Mutating a minibinder against an archaeal KH domain-containing protein

The target is a KH domain-containing protein from Archaea.

Target sequence: MKVPVCSFCLKSGVYCSTCREKIERGEVTPLDLKVAKSLLELESKFPNLKEAEFRGSIETNNLIIIVVGPGDISHFIGPKGKIVKVLSDELKKKVRVIEATSSTKKTVEDILSPVPVLGVNTIWLPDGTLEKKVRIKKSDSRRLPTDVPTIQNIVYKLTKEKIRIVFE

Starting binder: VSNPPYYLKIIFGDEEDAIEVLFDSEEEAEKFIKRLQKKFNRKSIVEFIPKNKGGVKVKVKLSKKERKKLVKAIEKVNKEMAKEKLQ

Computed backbone of the complex, before any changes:
């Protein structure tokens, strides 16, 4: 399994200069290290993790986002969601797995699954800035994994694009 | 912050595949459309001007290359006009 620091450093808890710099710069957070260590321990039980990449995490009050390599989502969900469930139990928060992508639509779809995204439209504002309008059924508003401002902030951190969630 | 009463919506096939440009006034919308037509070199893009709280919808058939050029032109004109309002 690929992780954002050396596997050797992570297992020993003694970090080389390269890994230490990443941690000191905030490229790798303490949560990232905790998640990576837990996933490495699970690798022996879930061999599908061996070919997968963990890239990082985003923590909110009630939700943790796990960012994985392209095409790796199923490897981190595990059979019947067992891997995600173990992580959620350890972290005491909901866990959502998304793949690294440049697509704002895919990022939002991964975060909101299984809530459908009706569409994503680009909006140019009078002040010269741009947003993406994310359209959701009004009836699905209670099925979101966390509050709207938190979702919008997560998507901004991941894509550098502002979104506006609207309920239709 | 508020919902401006004027807009241009450009639709690339399906309603879900669209771009919207919002304006504070009908005058800004007219100015934007004139500048966009000049930069994009396509006279058939938009002929309608919003009246009061209405909007303009335009359906276009563009190649991927033409679409990218249109999006770049929209960005340029939008930023130009926003900058002018700061004066």

All structures and changes in binding described here are computed predictions, not measurements.

1. Q: Briefly, what does P4Y+A18G do to predicted binding? A: Improves it. The binder's Y4 rests against target P126, which proline only grazed. G18, in a binder loop, makes backbone hydrogen bonds with target N121 and T122, perhaps because glycine lets the chain bend into register. Either mutation could be responsible, and both enter the running best.

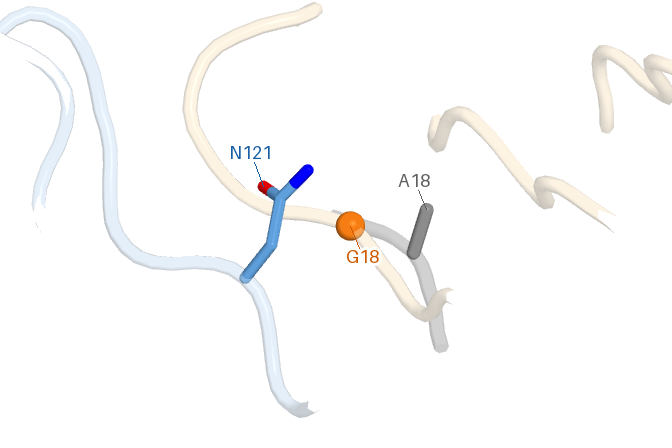
A18G beside target N121, with the old side chain in gray, the new in orange and target residues in blue. Each close-up shows one of several predicted models, with close polar atoms joined by dashes; the text follows the consensus of the predictions, so the two can differ.

2. Q: Does the E20Y+D24E+K85H mutant lose predicted affinity? A: Yes, it does. E20, on the binder's second strand, forms a salt bridge with target K133 and a hydrogen bond to N121. Tyrosine keeps the backbone pairing with target T122 and W124 but loses both polar links, a likely cause. Positions 24 and 85 meet target P126 much as before.

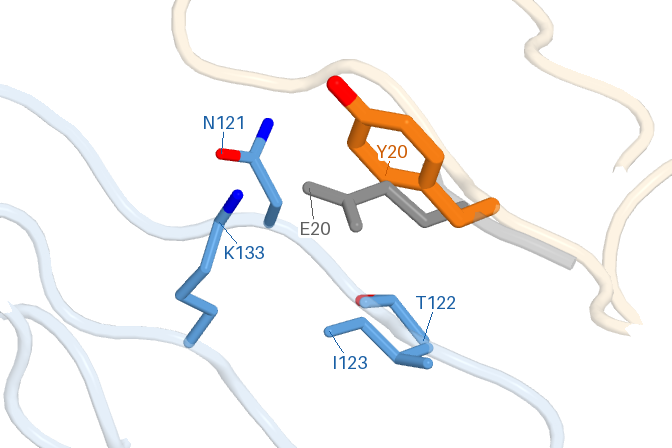
E20Y with target N121, T122, I123 and K133.

3. Q: If built, would G18R+I19K+E20W be expected to outbind the running best? A: Probably not; it would fall short. Tryptophan lies against target I123 but has no charge to offer K133, and positions 18 and 20 both lose their hydrogen bonds to target N121. K19 still touches target W124, as isoleucine did.

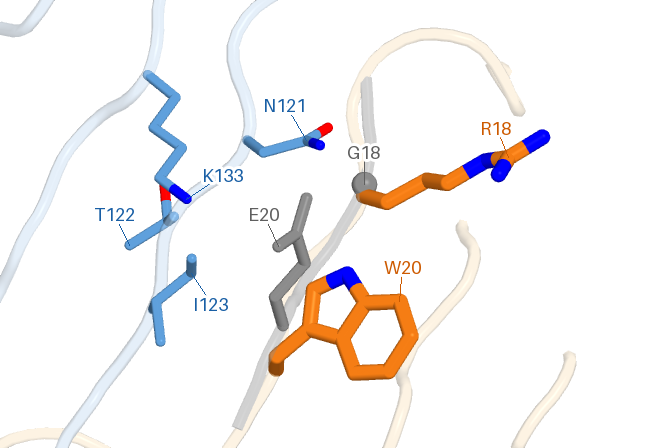
E20W and G18R with target N121, T122, I123 and K133.

4. Q: Does E20A+F23H make the modelled binder stick better? A: No, it makes binding worse. Alanine retains only the backbone bonds, giving up glutamate's contacts with target N121, I123 and K133. Position 23 hardly reaches target P126 either way. Since a small replacement also fares poorly, bulk alone seems an unlikely explanation at position 20.

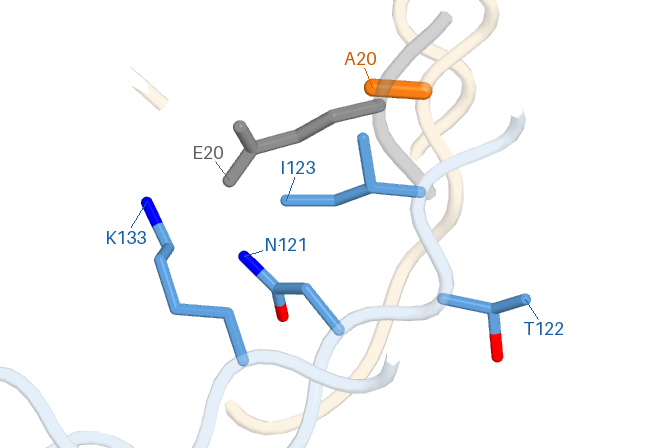
E20A with target N121, T122, I123 and K133.

5. Q: Is predicted binding better after G18T+I19W+N78V, or not? A: Not. It's worse. T18 still bonds to target N121, but the binder's E20 no longer does. W19 spreads onto target T122 as well as W124. On the binder's third helix, V78 touches target G128 but cannot make asparagine's hydrogen bond to the L125 backbone. The added packing brings no net benefit.

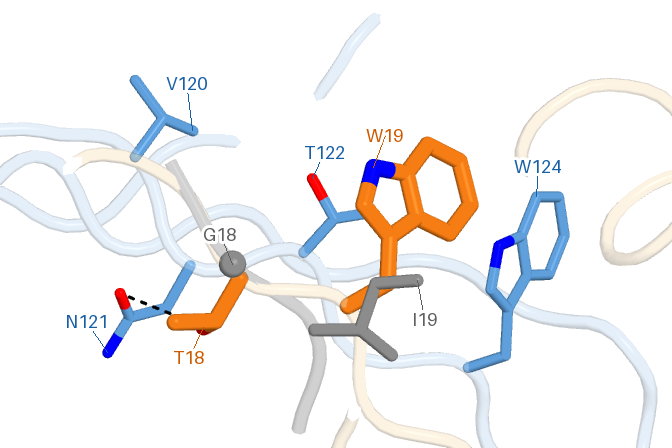
G18T and I19W with target V120, N121, T122 and W124.

6. Q: In short, how does Y4V+E20Q affect computed binding? A: Impairs it, badly. V4 loses contact with target P126. Glutamine is nearly glutamate's shape and still meets target I123, yet the links to K133 and N121 vanish. That suggests the negative charge matters, although the two mutations cannot be separated here.

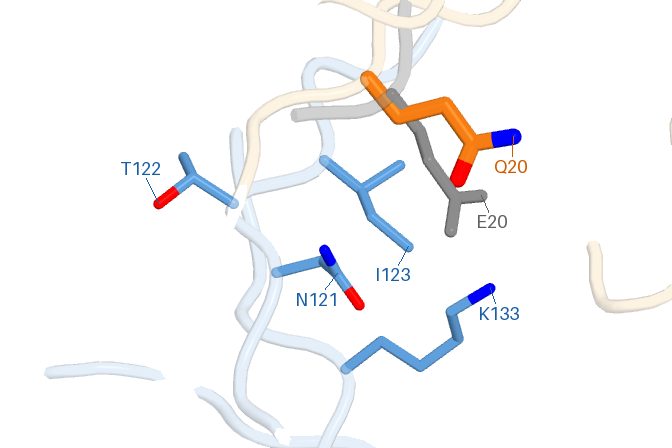
E20Q with target N121, T122, I123 and K133.

7. Q: Is the E20I+V21Y mutant predicted to lose affinity? A: Yes, a great deal. No reliable bound arrangement emerges, so there are no new contacts to read. Removing the partner of target K133 may hurt, and so may forcing a large ring into the spot where V21 meets target W124.

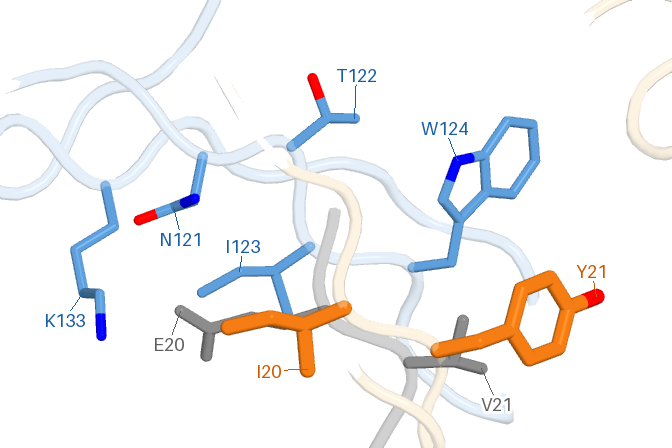
E20I and V21Y with target N121, T122, I123, W124 and K133.

8. Q: Would Y4M+E20Q+V21A be expected to bind more tightly than the running best? A: Probably not; it would fall far short. The binder cannot be placed with confidence. The replaced side chains contacted target P126, K133 and W124 respectively, so several supports may have weakened at once.

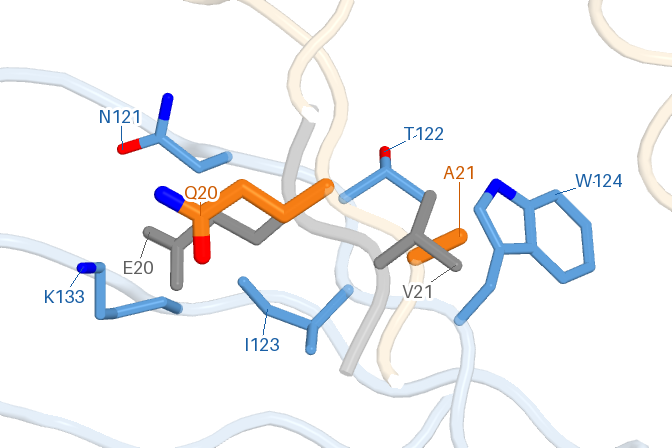
E20Q and V21A with target N121, T122, I123, W124 and K133.

9. Q: Does Y4E+I11S+E75N strengthen the predicted grip on the target? A: Yes, it improves binding. N75, on the third helix, keeps glutamate's packing against target W124 and adds a hydrogen bond to it, plausibly a good match for tryptophan's partly polar ring. The binder's D17 also settles against target V120. Neither E4 nor S11 makes lasting contact, so Y4's touch on target P126 appears dispensable. All three mutations join the running best.

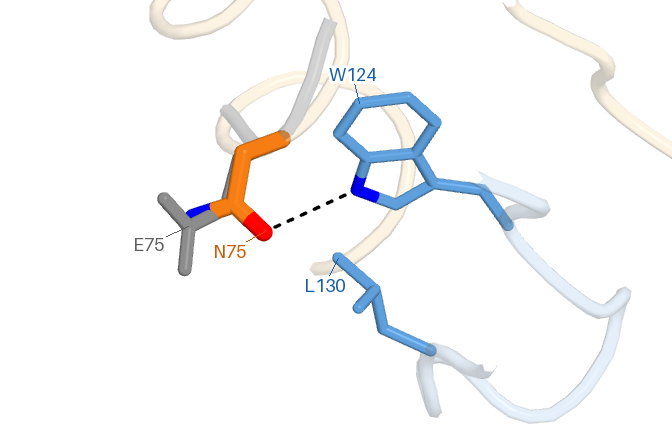
E75N with target W124 and L130.

10. Q: Is modelled binding better after E20Y+V71Y+K85W? A: No. It's much worse. Y20 again forfeits the links to target K133 and N121. W85 leaves the interface, losing lysine's hydrogen bond to the target's P126 backbone, while Y71 meets W124 as valine did. The binder's E16 and D17 also lose contacts with target K105.

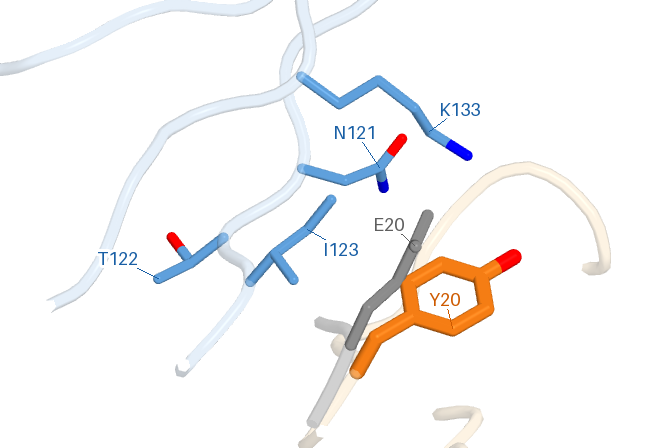
E20Y with target N121, T122, I123 and K133.

11. Q: Briefly, E16N+K85W and predicted binding? A: Impairs it sharply. N16, in the binder's loop, keeps a backbone hydrogen bond to target R135 but loses the salt bridge with K105. W85 again fails to replace lysine's bond to target P126. Either loss could contribute.

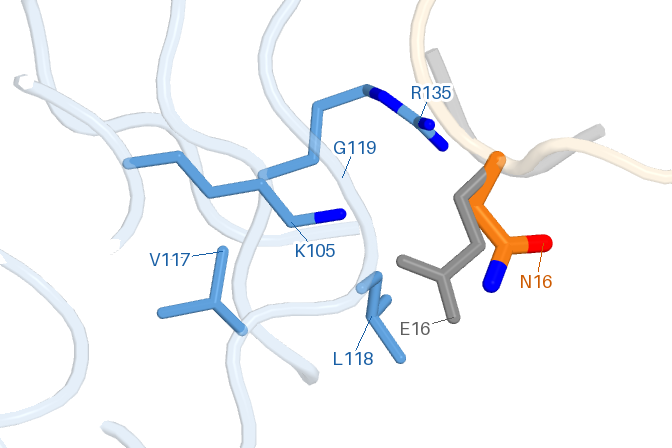
E16N with target K105, V117, L118, G119 and R135.

12. Q: Does the D17M+I19L+I74F mutant lose computed affinity? A: Yes, heavily, and its placement becomes uncertain. D17 had a salt bridge with target K105 and a hydrogen bond to the V120 backbone, both poorly suited to methionine. I19 and I74 both lay against target W124, where phenylalanine might be too bulky.

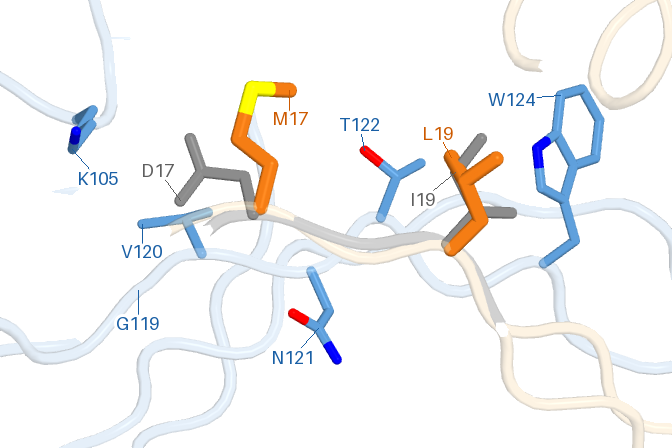
D17M and I19L with target K105, G119, V120, N121, T122 and W124.

13. Q: If made, would V1N+E16P+L22Y beat the running best in predicted binding? A: Most likely, yes. P16 keeps the backbone bond to target R135 and gives up the K105 salt bridge, so that bridge seems optional. Y22 keeps leucine's backbone pairing with target W124 and its packing on I123 and P126, but loses L125. Position 1 stays clear of the target. The contacts don't explain the gain, though proline may stiffen the loop. This mutant becomes the running best.

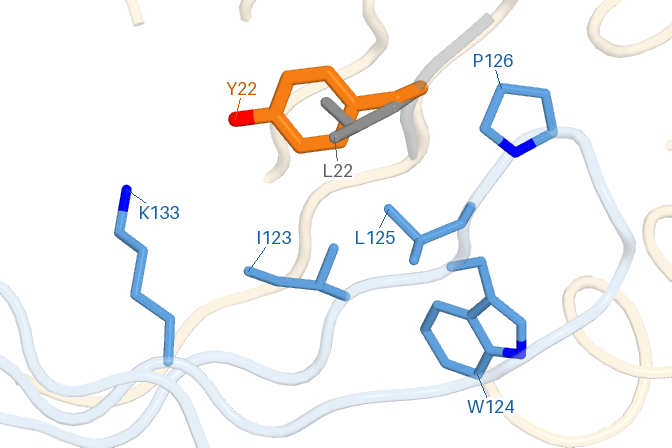
L22Y with target I123, W124, L125, P126 and K133.

14. Q: Should we expect E4K+D17N+Y22R to make the binder stick better? A: No, predicted binding is much worse. Uncharged N17 only brushes the target, losing the K105 salt bridge and V120 hydrogen bond. R22 loses target P126, and the binder's E20 parts from target K133 and N121. K4 makes no stable contact. Shifting charge toward positive plausibly clashes with this lysine-bearing surface.

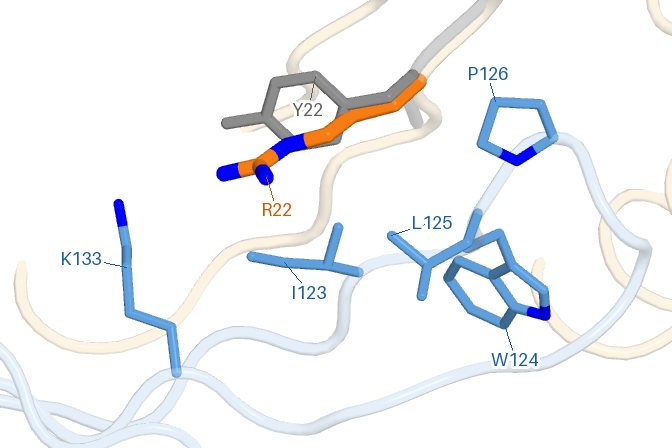
Y22R with target I123, W124, L125, P126 and K133.

15. Q: Is predicted binding better after V21I+N75W+N78V, or not? A: Not better; about unchanged. All three positions still press on target W124. W75 and V78 trade their hydrogen bonds to target W124 and L125 for packing on L130 and G128, while the binder's A82 loses target D127. Gains and losses may cancel, and the running best stays.

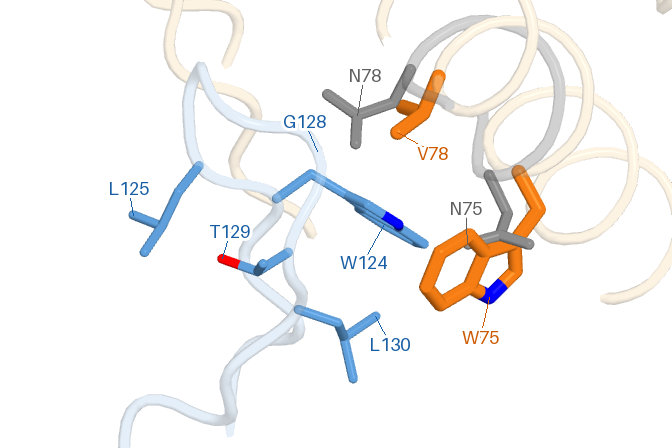
N78V and N75W with target W124, L125, G128, T129 and L130.

16. Q: In brief, what does P16Q+E20R+V71S do to modelled binding? A: Impairs it severely. R20 reverses the charge facing target K133 and keeps only its backbone bonds. The small, polar S71 scarcely reaches target W124, which valine helped cover. Q16 preserves the backbone bond to target R135.

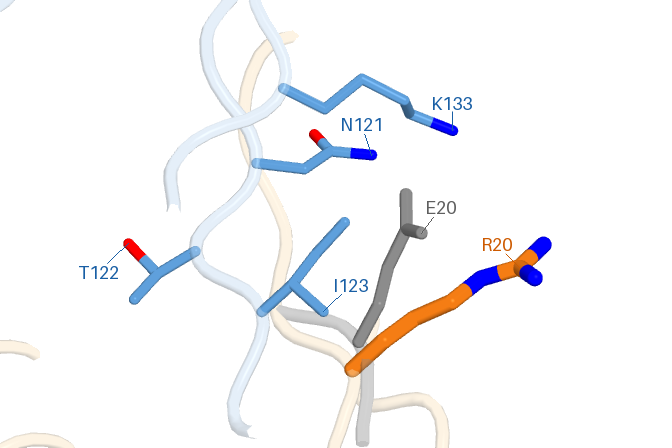
E20R with target N121, T122, I123 and K133.

17. Q: Does the I19S+V21T+I74P mutant lose predicted affinity? A: Yes, a lot, and no trustworthy complex is found. All three original side chains were hydrophobic neighbours of target W124. Serine and threonine make that pocket more polar, and proline may disrupt the third helix.

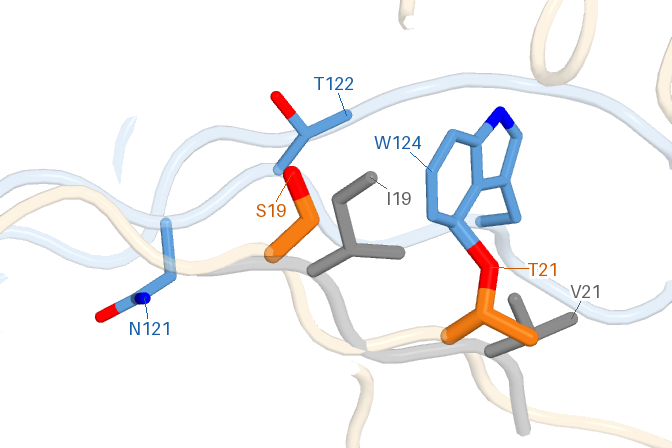
I19S and V21T with target N121, T122 and W124.

18. Q: Would I19L+F48L be expected to outbind the running best? A: Probably not; they'd be even. L19 lies against target W124 as isoleucine did, although the binder's N75 loses its packing there. Position 48 sits away from the interface. With leucine tolerated at 19, D17M or I74F looks the likelier problem in mutant 12. The running best is kept.

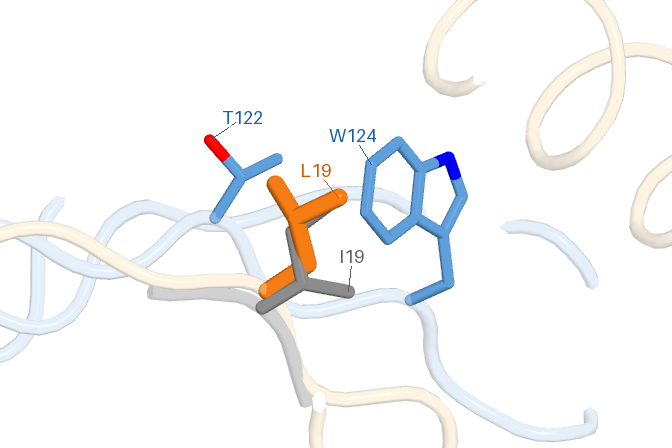
I19L with target T122 and W124.

The best design overall is mutant 13, predicted to bind far better than the start. It carries V1N+P4E+I11S+E16P+A18G+L22Y+E75N, and its modelled interface is confident.

Final binder: NSNEPYYLKISFGDEPDGIEVYFDSEEEAEKFIKRLQKKFNRKSIVEFIPKNKGGVKVKVKLSKKERKKLVKAINKVNKEMAKEKLQ

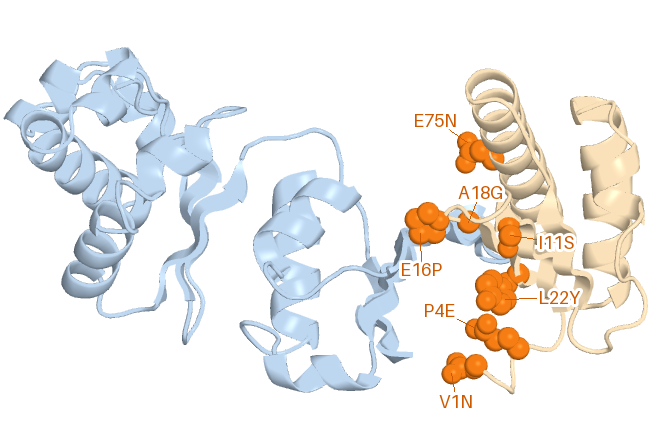
The whole final complex, with the target pale blue, the binder pale orange and side chains that differ from the start as orange spheres.

So what does this target want? Mutations always came in groups, so each preference is an inference. The predictions favor a binder whose backbone, at positions 18, 20 and 22, pairs with the target strand from N121 to W124. Glycine suits 18, and tyrosine or leucine at 22 covers target I123 and P126.

They also favor two acidic side chains: binder E20 facing target K133 and N121, and binder D17 facing target K105 and V120. Every mutant replacing either was predicted to bind worse. Binder position 16 can do without its charge, and proline works there.

Around target W124, the predictions favor medium-sized aliphatic side chains at binder positions 19, 21, 71 and 74, with some room for swaps such as leucine at 19. Asparagines at 75 and 78 add hydrogen bonds, though a hydrophobic pair did about as well. Binder K85 is worth keeping for its bond to the target's P126 backbone. The changes to avoid are neutralizing or reversing the two acids, putting aromatic rings at 85, and bringing small polar residues, proline or large rings into the aliphatic pocket around target W124.